A proline in a loop, followed by a lysine, a threonine and a histidine, marks the binding site on this target, a KTSC domain-containing protein from Sphingobacterium. Residues from both ends of the target chain lie alongside it.

Target sequence: MDLNRTFEYHHQGHEIQFSVTYDPKTHSFNVVEDDNINYILSYNPATREWTSTEDPGPSISVDKLAQLVQKSFGVFV

The binder is an 81-residue minibinder that faces the site with its second and third helices.

Starting sequence: SYNLSKRELIRAIEELLRIAREAGEVPLIIFLENLRRKARSVSPSDERKIREITEFLVSALKYFADDNPRIGRVLRRIERA

Every structure and binding effect here comes from computation, and none from measurement. Each candidate makes one substitution in the incumbent, the best binder so far, and is compared with it.

The first candidate changes tyrosine 63 to lysine in helix 3. The tyrosine rests against target Leu3, Pro24 and Lys25, and its backbone hydrogen-bonds to that lysine. The candidate scores far below the starting design. No reliable pose emerges, so the reason is an inference: a flexible, charged chain probably cannot replace a broad ring on this patch.

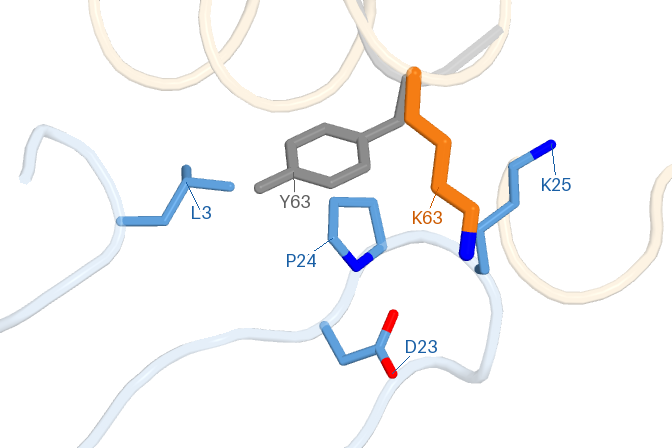
Tyrosine 63 (gray) to lysine (orange), overlaid on the earlier pose, with target Leu3, Asp23, Pro24 and Lys25 in blue. Only one of the repeated predictions is pictured each time, with dashes for its possible hydrogen bonds; the description keeps to bonds found in a majority of the models.

In helix 2, arginine 37 to isoleucine replaces a residue that only grazes target Val77. The score is essentially unchanged, and the starting design stays. The isoleucine finds no lasting contact. Binder Phe31 gains target Phe76 while binder Tyr63 loses its backbone hydrogen bond, changes that may offset each other.

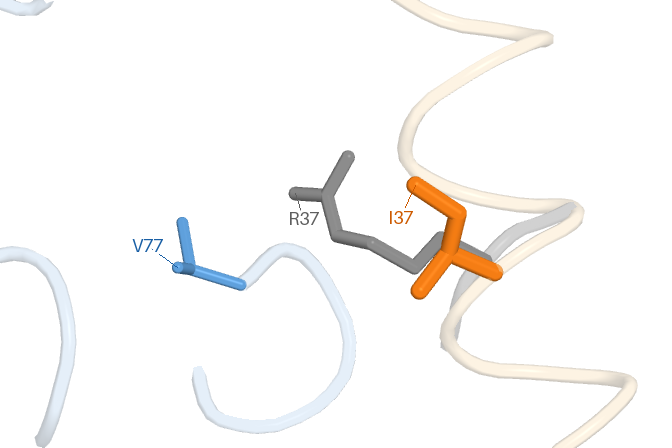
Arginine 37 to isoleucine, beside target Val77.

Isoleucine 30 to leucine alters a helix 2 side chain lying against target His27 and Pro45. This substitution is predicted to strengthen binding, and the candidate becomes the incumbent. The leucine keeps only His27, but binder Asn34 now hydrogen-bonds to the backbone of target Phe76, and binder Lys38 touches target Val77 and bonds to its backbone. Leucine branches farther from the main chain and generally suits helices better, which may help helix 2 settle against the target's tail.

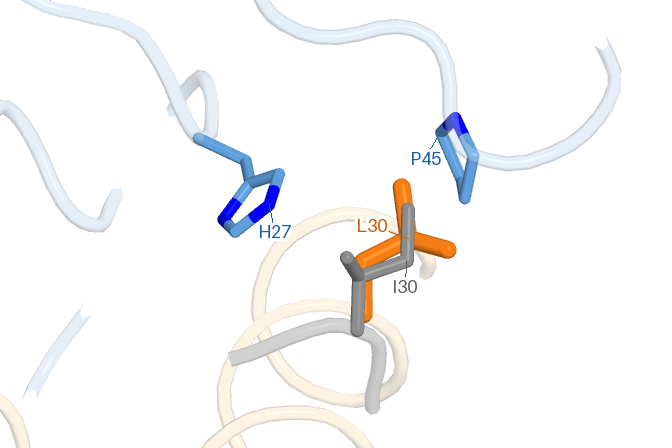
Isoleucine 30 to leucine, with target His27 and Pro45.

Next comes phenylalanine 64 to glutamine, where the helix 3 ring covers target Pro24 and Lys25. By the score, the result is far inferior. The glutamine touches and hydrogen-bonds to target His27, and the binder sits in a different pose. A new polar contact apparently does not make up for the ring's fit against the loop.

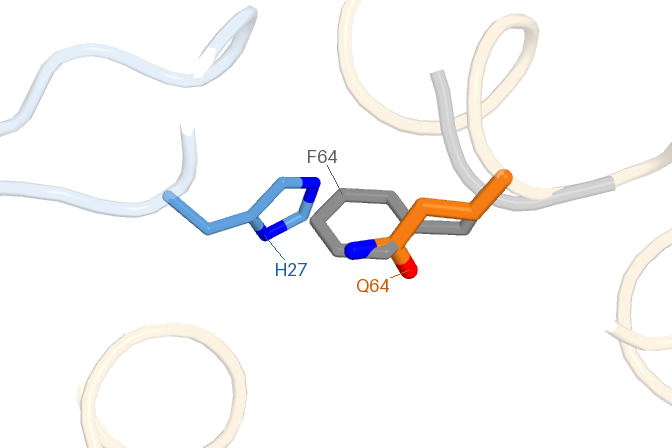
Phenylalanine 64 to glutamine near target His27, with the old binder overlaid on the new pose.

Tyrosine 63 to lysine is now tried with binder Leu30 in place. Here the tyrosine contacts target Leu3 and Pro24 and makes its backbone hydrogen bond to target Lys25. Predicted binding weakens sharply, again without a dependable pose. Lysine could offer the same backbone bond, so the loss more likely comes from trading the ring for a positive charge.

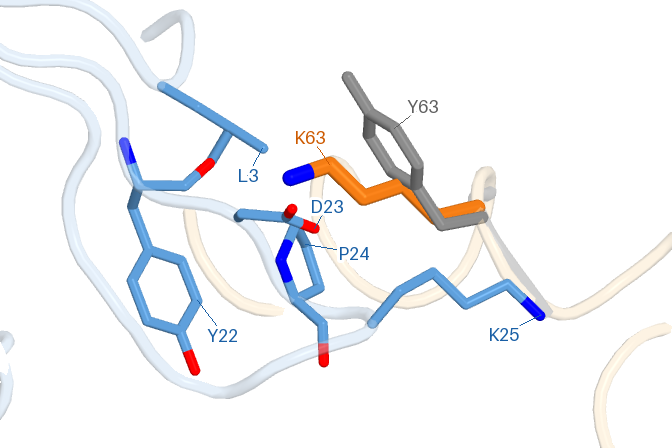
Tyrosine 63 to lysine, overlaid on the earlier pose, with target Leu3 and Tyr22 through Lys25.

Lysine 38 to arginine changes a helix 2 residue that runs along target Val75, Phe76 and Val77 and hydrogen-bonds to the Val77 backbone. The candidate scores level with the incumbent and is not kept. Arginine retains only the Val75 contact, suggesting that a long, positive side chain matters more here than its exact partners.

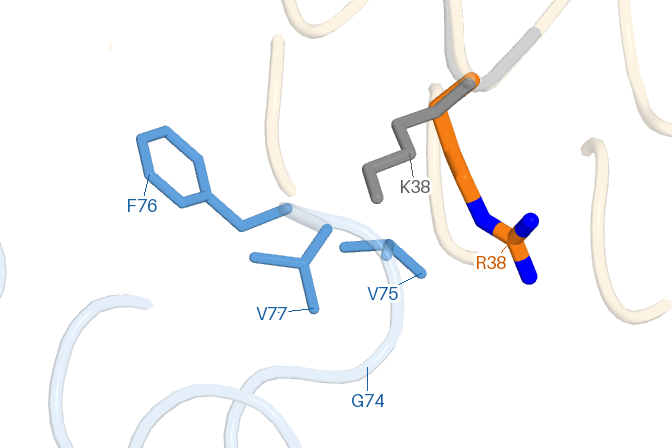
Lysine 38 to arginine, with target Gly74, Val75, Phe76 and Val77.

Early in helix 2, proline 27 to histidine replaces a residue nestled against target Lys25, Thr26 and His27. It scores below the incumbent. The new histidine keeps those neighbours and adds a hydrogen bond to the backbone of target Thr26. Farther along, however, binder Asn34 trades its hydrogen bond for simple contact with target Phe76, and binder Lys38 loses target Val77. The larger ring may shift the helix at the expense of those interactions.

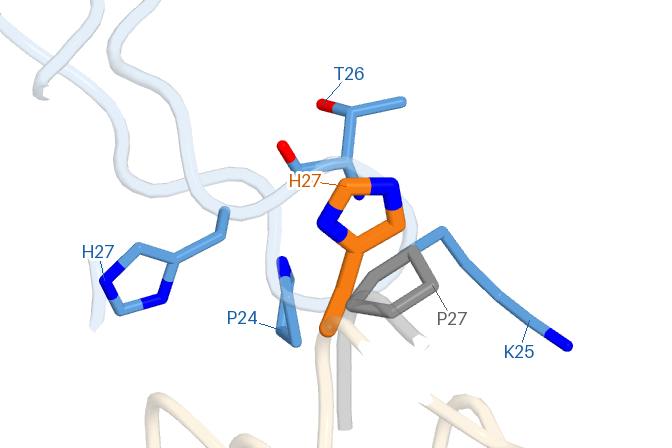
Binder proline 27 to histidine, with target Pro24, Lys25, Thr26 and His27.

Leucine 30 to valine shortens a side chain that leans on target His27. This candidate is inferior by the score. Valine touches target His27 and Pro45, as isoleucine does, but binder Lys38 loses its bond to the target Val77 backbone and binder Ile53 leaves target Val75. Both residues that branch next to the backbone rank below leucine, so shape seems to count for more than reaching Pro45.

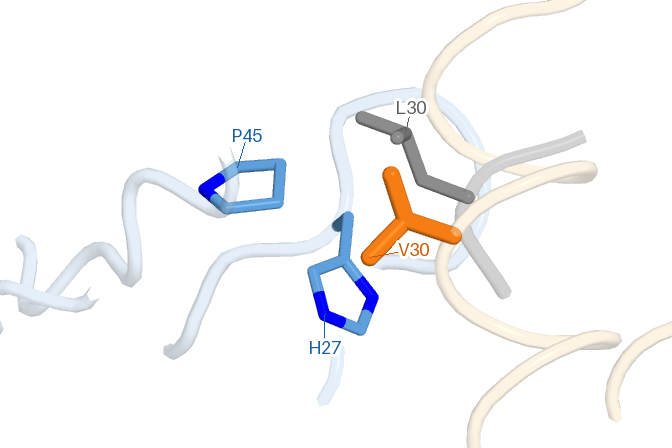
Leucine 30 to valine, with target His27 and Pro45.

In helix 3, serine 59 to leucine enlarges a residue in contact with target Leu3. The substitution is predicted to weaken binding. Leucine spreads across target Met1, Asp2 and Leu3, while binder Asn34 loses its hydrogen bond to the target Phe76 backbone. A greasy group may be poorly suited beside the charged aspartate, even though it touches more of the target.

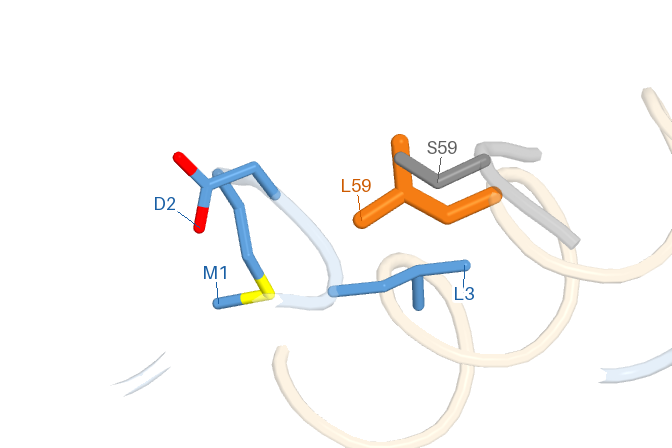
Serine 59 to leucine, with target Met1, Asp2 and Leu3.

Valine 58 to alanine trims a helix 3 residue that has no consistent contact with the target. The candidate scores above the incumbent and replaces it. Alanine makes no lasting contact either, yet binder Asn34 and Leu35 now press against target Phe76. The effect appears indirect, perhaps through alanine's preference for helices or a change in how the binder's helices fit together.

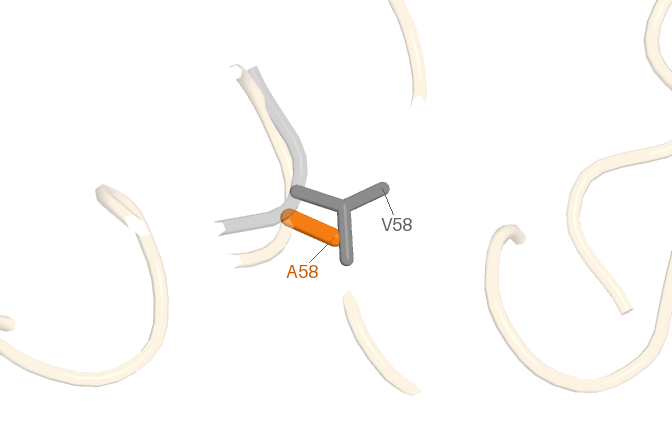
Valine 58 to alanine, with no target residue near enough to show.

With Leu30 and Ala58 carried forward in the binder, asparagine 34 to phenylalanine changes a helix 2 residue that abuts target Phe76. The result falls below the incumbent. The new ring reaches target His27 and Tyr43 instead, binder Phe31 and Leu35 lose target Phe76, and binder Ile53 loses target Val75. Bulk here seems to disturb the surrounding hold on the target's tail.

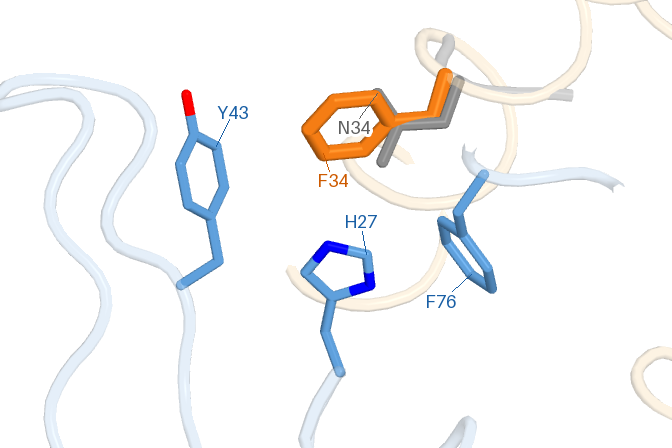
Asparagine 34 to phenylalanine, with target His27, Tyr43 and Phe76.

Asparagine 34 to serine puts a smaller residue at the same contact with target Phe76. This candidate is superior by the score and becomes the incumbent. Serine only brushes Phe76, so no added contact explains the gain. Taken with the phenylalanine result, it suggests that a small residue leaves the target's ring room to sit against binder Phe31 and Leu35.

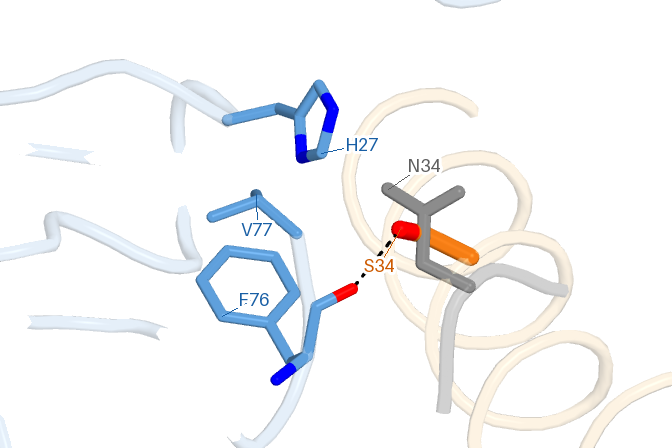
Asparagine 34 to serine, with target His27, Phe76 and Val77.

Leucine 28 to arginine changes a helix 2 residue that scarcely reaches target Pro24. The candidate scores far below the incumbent. Arginine holds no stable target contact, and binder Pro27 loses target His27. These small changes hardly explain so large a drop. The leucine may support the binder's own fold in a way a charged residue cannot.

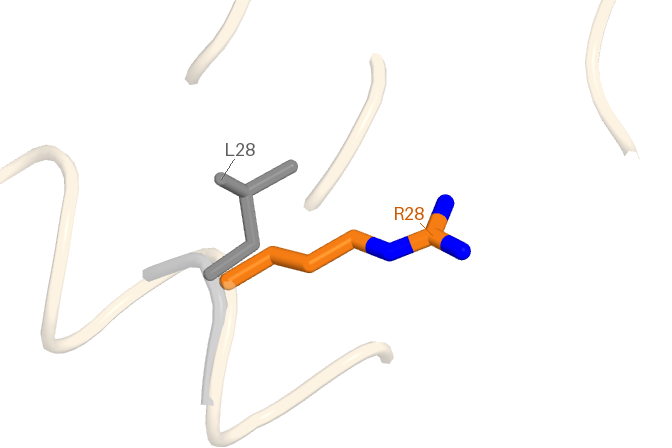
Leucine 28 to arginine, with no target residue close enough to show.

Proline 27 to asparagine returns to the binder residue facing target Lys25, Thr26 and His27. Predicted binding is about the same, and proline stays. Asparagine preserves those contacts and hydrogen-bonds to the backbone of target Lys25. It may fit more easily than the larger histidine, but in neither case does an added hydrogen bond bring an advantage.

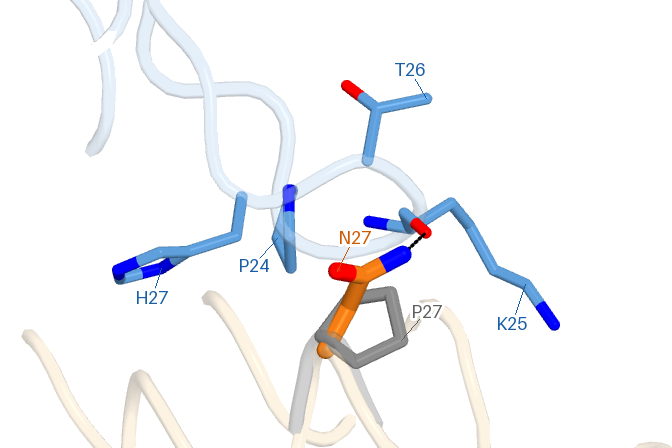
Binder proline 27 to asparagine, with target Pro24, Lys25, Thr26 and His27.

Serine 59 to glutamate replaces a residue that, in this incumbent, touches target Asp2 and Leu3 and hydrogen-bonds to the aspartate. The two designs score about alike, so serine is retained. Glutamate gives up Asp2 and lies against target Met1 and Leu3. The hydrogen bond thus looks dispensable, and the contrast with leucine suggests a preference for polar residues.

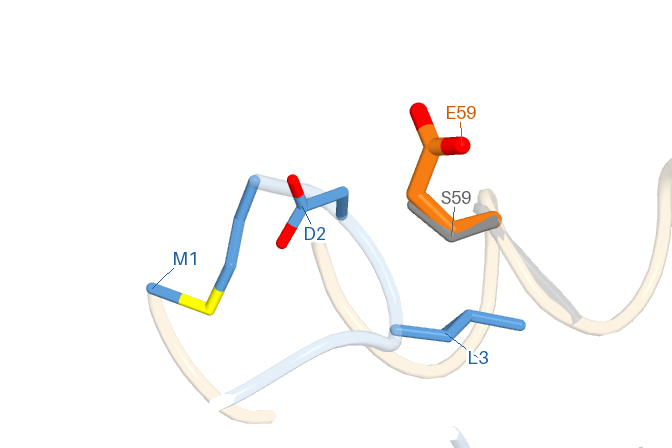
Serine 59 to glutamate, with target Met1, Asp2 and Leu3.

Alanine 60 to tryptophan places a large ring where a helix 3 methyl group meets target Pro24. It is predicted to weaken binding greatly, and the binder cannot be placed with confidence. The helix probably lies too close to the proline to leave room for tryptophan.

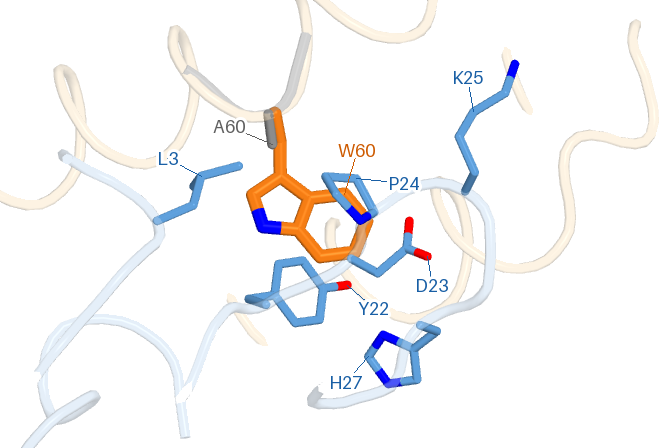
Alanine 60 to tryptophan, overlaid on the earlier pose, with target Leu3, Tyr22 through Lys25, and His27.

Lysine 38 to leucine changes a side chain that now lies along target Val75 and Phe76 and hydrogen-bonds to the backbone of target Gly74. The candidate scores below the incumbent. Leucine keeps just Val75, and binder Leu35 loses target Phe76. Arginine also keeps only Val75 but pays no penalty, so the missing length or positive charge near the target's C-terminus is the likelier cause.

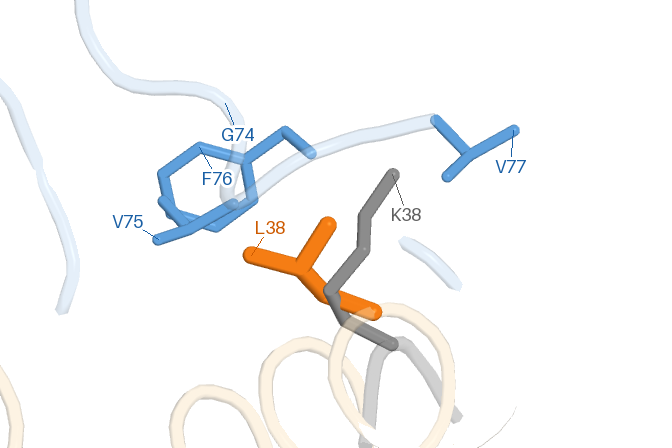
Lysine 38 to leucine, with target Gly74, Val75, Phe76 and Val77.

Phenylalanine 64 to methionine swaps the ring on target Pro24 and Lys25 for a flexible, nonpolar chain. The score marks it as far inferior. Methionine touches target Pro24 and His27, and the pose changes, as it does with glutamine. Hydrophobicity alone appears insufficient, and the flat ring may be what sets the binder's orientation.

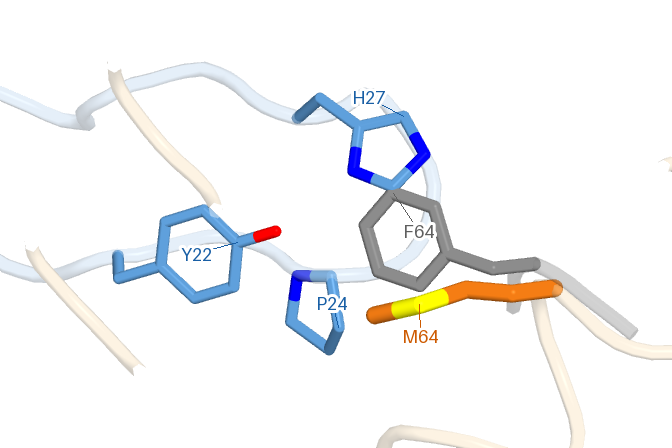
Phenylalanine 64 to methionine near target Tyr22, Pro24 and His27, with the old binder overlaid on the new pose.

Leucine 28 to valine shortens the residue that lightly grazes target Pro24. This candidate lands far below the incumbent and yields no trustworthy pose. Since both a charged and a smaller nonpolar replacement fare badly, leucine's particular shape may brace the binding helices, although the target contacts cannot establish this.

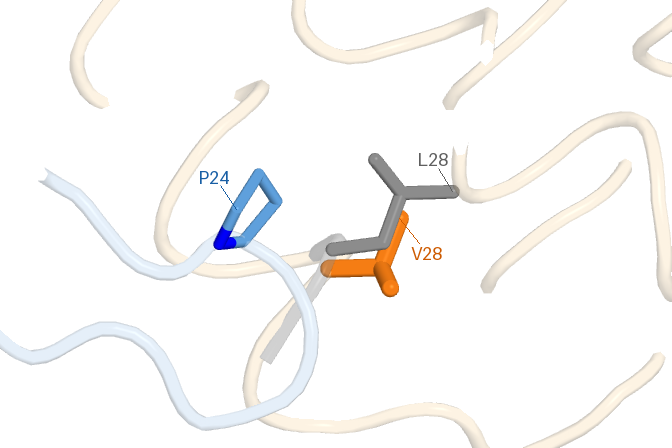
Leucine 28 to valine, overlaid on the earlier pose, with target Pro24.

The best design of the series carries isoleucine 30 to leucine, asparagine 34 to serine and valine 58 to alanine. It scores far above the start, and its interface is predicted with confidence.

Final sequence: SYNLSKRELIRAIEELLRIAREAGEVPLILFLESLRRKARSVSPSDERKIREITEFLASALKYFADDNPRIGRVLRRIERA

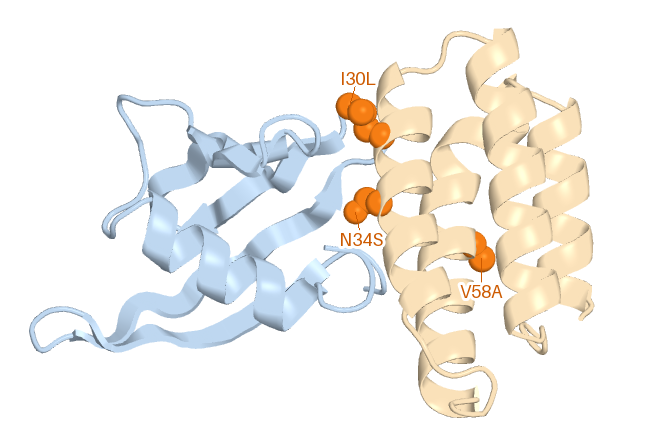
The whole final complex, with the target in pale blue, the binder in pale orange and the side chains that differ from the start as orange spheres.

The predictions favor a binder that fits closely around target Pro24 and Lys25, using aromatic rings at binder positions 63 and 64 and a small alanine at 60. A neighbouring nonpolar surface holds the target's tail: binder Phe31, Leu35 and Phe56 meet target Phe76, and binder Ile53 meets target Val75. Binder Phe56 also reaches target Leu3, Tyr22 and Phe73. The role of this second group rests on modelled contacts alone, since none of its members is substituted.

Elsewhere on the binder, the predictions favor leucine at 28 and 30, a small serine at 34 and alanine at 58, all with little or no need for extensive target contact. They accept proline or asparagine at 27, lysine or arginine at 38, and serine or glutamate at 59. They disfavor removing the rings at 63 and 64, adding large rings at 27, 34 or 60, placing valine at 28 or 30 or arginine at 28, and putting leucine at the polar positions 38 and 59.